# Nanobody mutations at the surface of an Ellagibacter DUF523 protein

## The starting interface

The starting design is a 126-residue nanobody (VHH) that sits with CDR2 against the C-terminal region of a DUF523 domain-containing protein from Ellagibacter. All structures and outcomes here are predicted by computation, not measured in a laboratory.

Target sequence: MRIAVSACLLGETCRYDGRSKPCARVQELVALGHELVPICPEVTGGLPTPRTPCEIVRAPRMKGKKAHTANEHSWTILDASGADRTAAYARGAQAELARAKEAGCELAILKAKSPSCGSGEVYDGTFSGTLVPGWGIAAAAFRDAGIAVIDETADFSRLANG

Starting nanobody sequence: QVQLQESGGGLVQAGGSLRLSCAASERISSFKVVGWFRQGPGKEREFAAAILIKFDITYYADSVKGRFTISRDNDKNTVYLQMNSLKPDDTAVYYCAAIVSNEYGPRLDEDDVDYWGQGTQVTVSS

Residues are numbered sequentially along each chain, not by an antibody scheme. In the nanobody's CDR2, Phe55, Ile57 and Tyr59 cover a largely hydrophobic target surface that includes Leu107, Ile150, Phe156 and Leu159. Nanobody Asp56 forms a salt bridge with target Arg158, which also hydrogen bonds to the backbone of framework residue Ile70. The backbones of nanobody Thr58 and target Asp155 share another hydrogen bond. From CDR3, Tyr104, Pro106, Arg107 and Asp111 reach target Ala148, Ser119, Glu121 and Gly64, respectively. All mutations are in the nanobody.

## Acidic residues in CDR2 and CDR3

D56E lengthens the side chain that lies against target Arg158 and pairs with its charge. In silico, the design is level with the start and is not kept. Glu56 preserves both interactions, suggesting that the flexible arginine accommodates either acid. New CDR3 contacts with target His68 and Arg61 bring no net benefit.

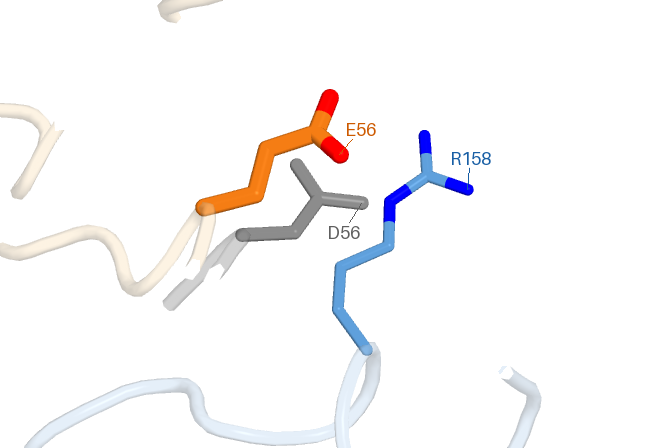
D56E beside target Arg158, with the old side chain in gray, the new one in orange and target residues in blue. Throughout, dashed lines are the polar contacts of just the one model drawn; the description keeps to bonds found in a majority of the models.

D114Y replaces a CDR3 aspartate that has no consistent target contact. The predicted outcome is essentially unchanged, and the mutation is dropped. The tyrosine finds no steady partner either, so this position probably contributes little.

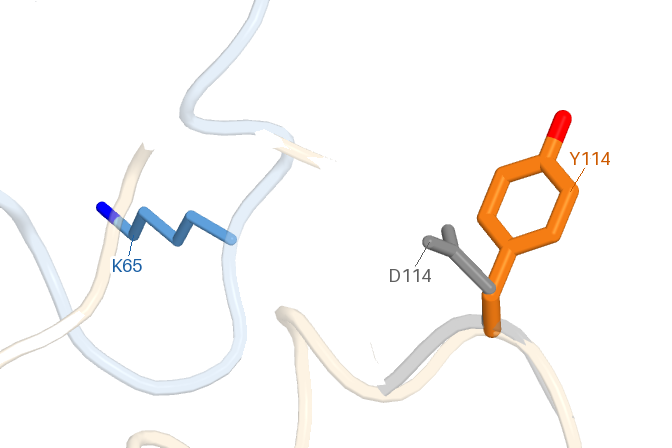
D114Y, shown with target Lys65.

## The hydrophobic face of CDR2

F55R exchanges a ring that rests on target Met1, Leu107, Ala148 and Leu159 for a positive side chain. This design underperforms the start by a wide margin in silico. The pose shifts, Arg55 retains only Leu159, and nanobody Tyr104 leaves target Ala148. A charged group is probably costly to bury on this nonpolar patch.

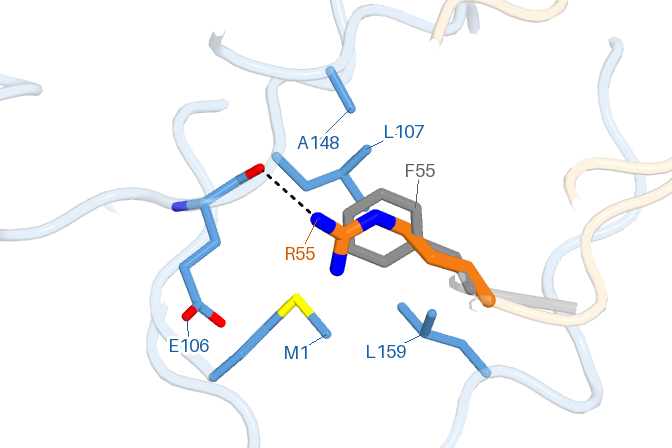
F55R with target Met1, Glu106, Leu107, Ala148 and Leu159.

I57M alters the residue nestled against target Leu107, Ile150 and Phe156. It heavily underperforms the start in silico. No reliable binding mode emerges, so the new contacts are unknown. The site may need a compact, beta-branched side chain rather than a long, flexible one, however hydrophobic.

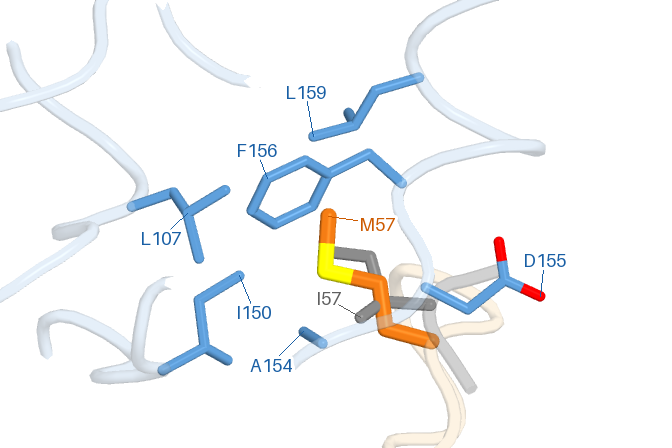
I57M with target Leu107, Ile150, Phe156 and their neighbors.

## Position 103 in CDR3

E103D shortens a glutamate that only grazes target Arg143. The computed result is comparable to the start. Asp103 brushes target Ala67, His68 and Arg143, while nanobody Asp114 gains a salt bridge to target Lys66 and Tyr104 loses its contact with Ala148. These changes may be minor or may cancel.

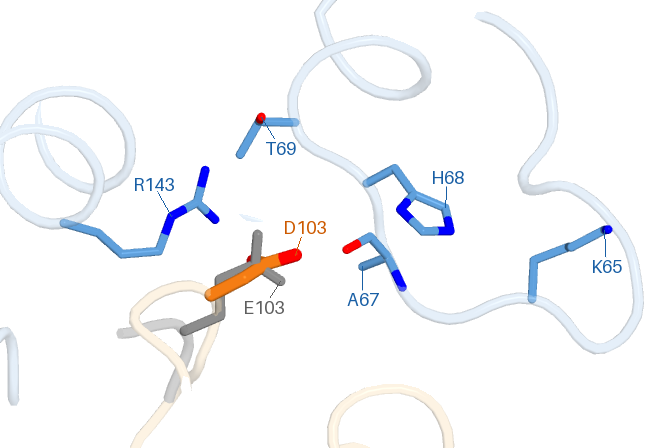
E103D with target Ala67, His68, Arg143 and nearby residues.

E103R reverses the charge of the same glutamate near target Arg143. Again the prediction hardly moves, and the start remains the best design so far. Arg103 makes no lasting contact. Tolerance of either charge suggests that this side chain matters little in this pose.

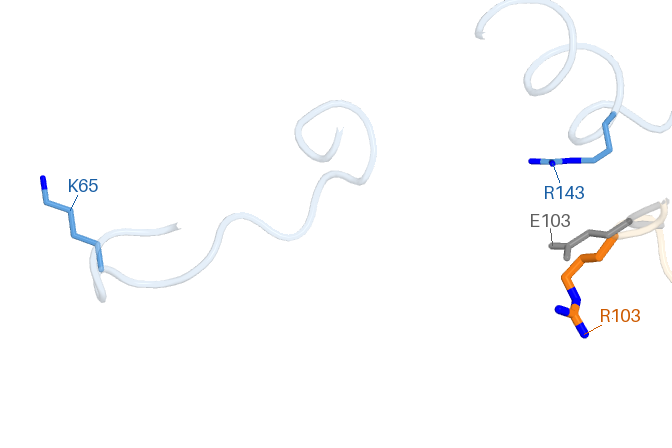
E103R with target Lys65 and Arg143.

## CDR2 and CDR3 together

D56P+T58I+D109Y changes the partners of target Arg158 and Asp155, along with an aspartate that lightly touches target Pro133. The design matches the start in silico and is set aside. Pro56 stays against Arg158 without the salt bridge, Ile58 keeps the backbone hydrogen bond, and Tyr109 settles onto Pro133. Nanobody Tyr104 loses target Ala148. The salt bridge may be dispensable, or the added packing may offset its loss.

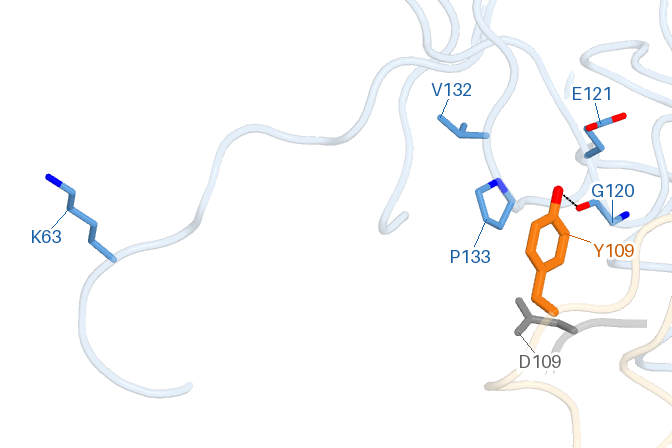
D109Y with target Gly120, Pro133 and surrounding residues.

I57V+Y104G+D109H trims the isoleucine on target Leu107, Ile150 and Phe156, removes the ring on Ala148, and replaces the aspartate near Pro133. It outperforms the start in silico and becomes the best design so far, with all three mutations carried forward. Val57 contacts Ile150, Phe156 and Leu159, while Gly104 just skims target Trp135 and Arg143. His109 lies against Pro133 and hydrogen bonds to the backbone of target Gly120. Valine retains beta-branching, and histidine offers both a flat ring and a polar group. Either could help, but the individual contributions cannot be separated.

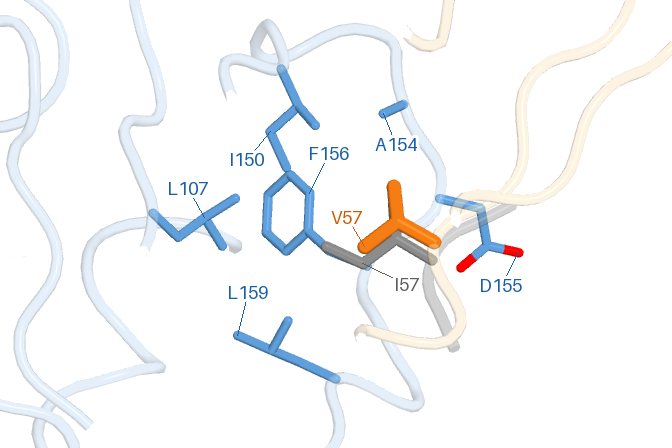
I57V with target Leu107, Ile150, Phe156, Leu159 and adjacent residues.

F55K puts a lysine in place of the ring, which now touches target Glu106 as well as Met1, Leu107, Ala148 and Leu159. In silico it severely underperforms the best design so far. The complex cannot be modelled with confidence. As with arginine, a positive charge seems ill suited to this patch, despite the nearby glutamate.

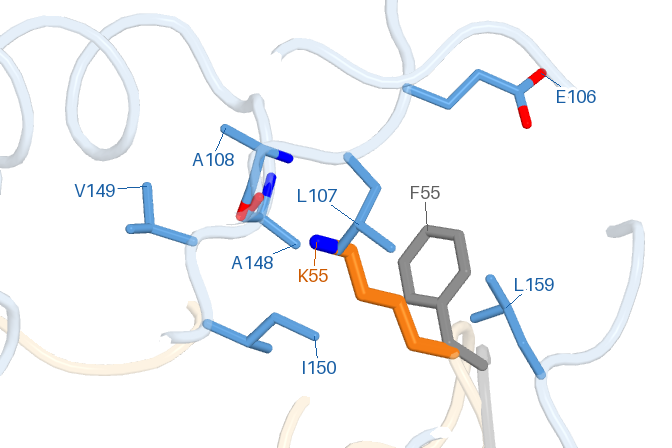
F55K laid onto the earlier design's pose, with target Glu106, Leu107, Ala148, Leu159 and their neighbors.

K54Y+G104E+R107L changes a lysine with no stable contact, the glycine near target Trp135 and Arg143, and an arginine that now forms a salt bridge with target Asp151 and a hydrogen bond with Thr153. The combination greatly underperforms the best design so far in silico and yields no dependable pose. Leucine can make neither of the arginine's polar interactions, which is one plausible cause, but the other mutations could equally be responsible.

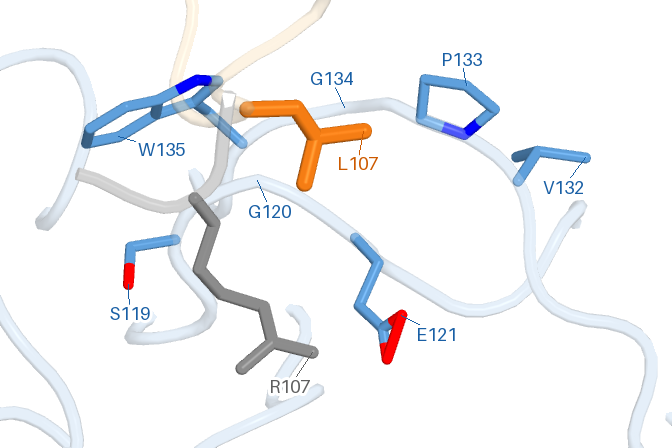
R107L laid onto the earlier design's pose, with target Ser119 to Glu121 and Val132 to Trp135.

## Around target Ile150 and Asp151

P106R replaces the CDR3 proline that leans on target Ile150. The design underperforms the best design so far in silico. Arg106 forms a salt bridge with target Glu121 and lies against Asp151, but nanobody Tyr59 and Arg107 lose side-chain interactions with that aspartate. The new arginine appears to disrupt an existing network, and the loop may also miss proline's rigidity.

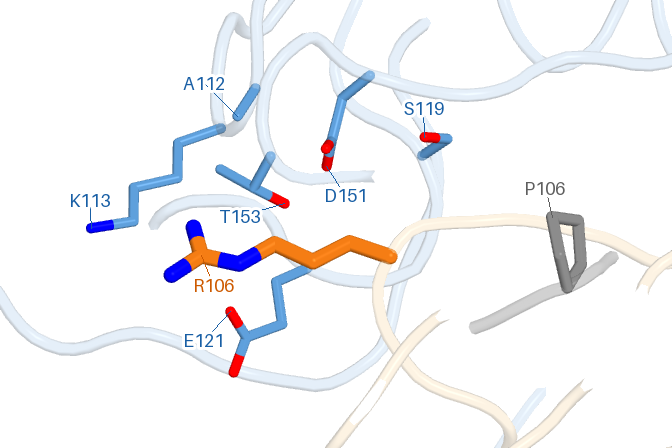
P106R with the old binder laid onto the new pose, showing target Glu121, Asp151 and nearby residues.

Y59F+R107K alters both of those partners of target Asp151. Nanobody Tyr59 hydrogen bonds to its side chain and backbone and also contacts Ile150 and Ala154, while Arg107 supplies the salt bridge and a hydrogen bond to Thr153. The predicted performance is about the same, and neither mutation is kept. Phe59 rests only against Thr153, and Lys107 maintains the salt bridge. The lost hydrogen bonds therefore seem nonessential, at least while the charge pair remains.

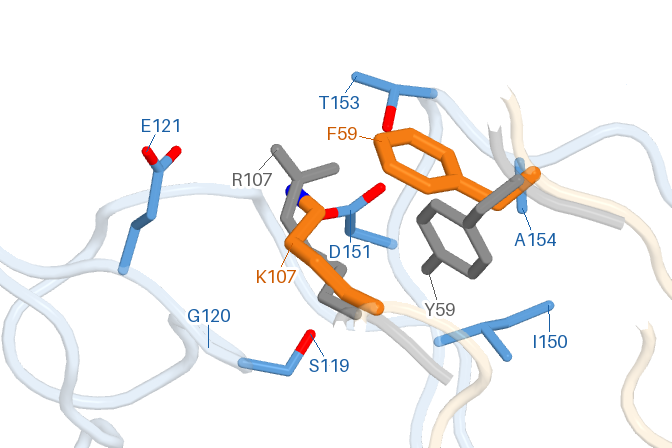
Y59F+R107K with target Ile150, Asp151, Thr153, Ala154 and neighboring residues.

## Position 55 in CDR2

F55G removes the side chain covering target Met1, Glu106, Leu107, Ala148 and Leu159. In silico, the design underperforms the best design so far by a large margin. Gly55 makes only glancing contact with Arg158 and Leu159, and nanobody Asp56 loses its salt bridge. Avoiding charge is apparently not enough, and some nonpolar bulk seems necessary to seat the loop.

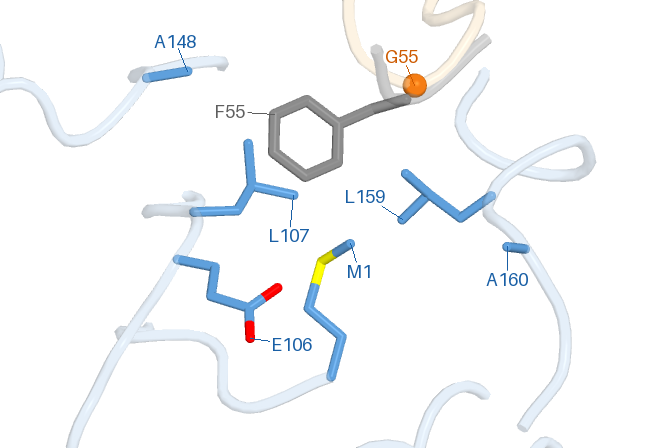
F55G with target Met1, Leu107, Ala148, Leu159 and nearby residues.

F55L substitutes a branched aliphatic side chain for the same ring on the patch around target Leu107 and Leu159. It outperforms the best design so far in silico and is carried forward. Leu55 contacts only Leu159. Elsewhere, nanobody Glu103 gains a backbone hydrogen bond with target Trp135 and Pro106 meets Ser119 and Trp135, while Tyr59 gives up Ile150 and its bond to the Asp151 side chain. Arg55 also kept only Leu159, so that contact alone does not explain the result. Leucine may supply enough uncharged bulk while letting CDR3 settle more favorably.

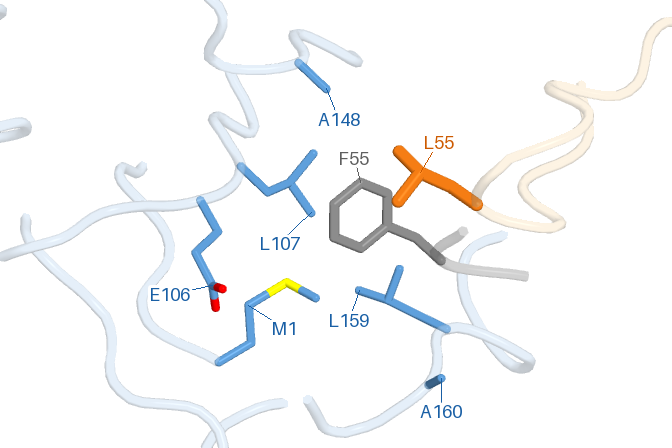
F55L with target Met1, Leu107, Ala148, Leu159 and nearby residues.

## CDR3 beside target Trp135

G105S+L108P changes a glycine that lightly touches target Gly120 and Trp135 and a leucine with no persistent contact. This design strongly outperforms the best design so far in silico, and both mutations are kept. Ser105 merely brushes Ser119, Gly120 and Trp135, and Pro108 has no steady partner. Elsewhere, nanobody Pro106 regains target Ile150 and the Ile70 backbone again bonds to Arg158. The mutated residues' own contacts do not account for the gain. Both substitutions restrict backbone freedom and may hold CDR3 in a suitable shape, though neither is tested alone.

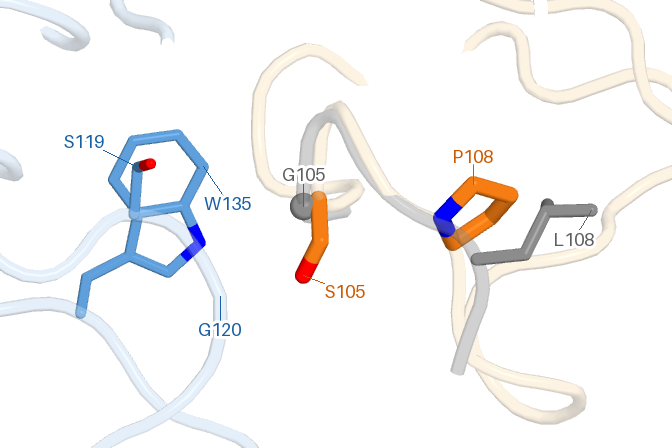
G105S+L108P with target Ser119, Gly120 and Trp135.

## The resulting complex

The best design overall carries F55L+I57V+Y104G+G105S+L108P+D109H. It far outperforms the start in silico, and its interface is predicted with confidence.

Final nanobody sequence: QVQLQESGGGLVQAGGSLRLSCAASERISSFKVVGWFRQGPGKEREFAAAILIKLDVTYYADSVKGRFTISRDNDKNTVYLQMNSLKPDDTAVYYCAAIVSNEGSPRPHEDDVDYWGQGTQVTVSS

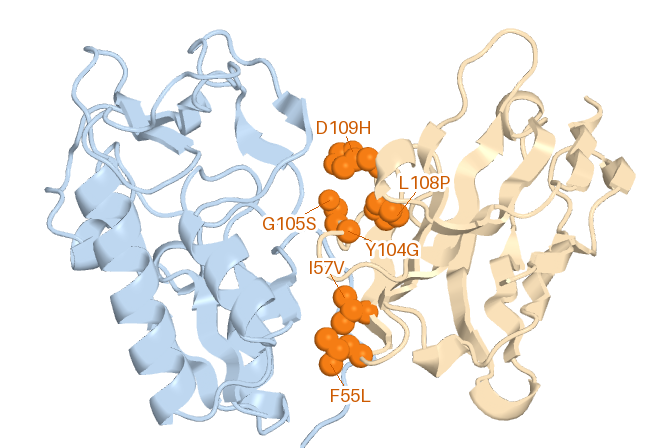
The whole final complex, with the target in pale blue, the nanobody in pale orange and side chains that differ from the start as orange spheres.

## What the target wants from a binder

The predictions favor compact hydrophobic residues in CDR2: leucine at position 55 against target Leu159, and valine or isoleucine at 57 against Ile150 and Phe156. Around them, an acid at 56 pairs with target Arg158, and an aromatic ring at 59 lies near Asp151 to Ala154. Nanobody positions 58 and 70 bond through their backbones to target Asp155 and Arg158.

In CDR3, the predictions favor Pro106 against target Ser119, Trp135 and Ile150. His109 beside target Gly120 and Pro133 is supported only in combination, as are Gly104, Ser105 and Pro108. Nanobody Asn102 and Glu103 add hydrogen bonds involving the backbone to target Arg143 and Trp135. Keeping a positive residue at 107 is a cautious choice, although it has no steady contact in the final model, while positions 103 and 114 tolerate the substitutions tried.

The predictions argue against a positive charge or glycine at 55, methionine at 57, arginine at 106, and the combination K54Y+G104E+R107L. They give little reason to pursue extra salt bridges at the expense of hydrophobic fit and loop shape.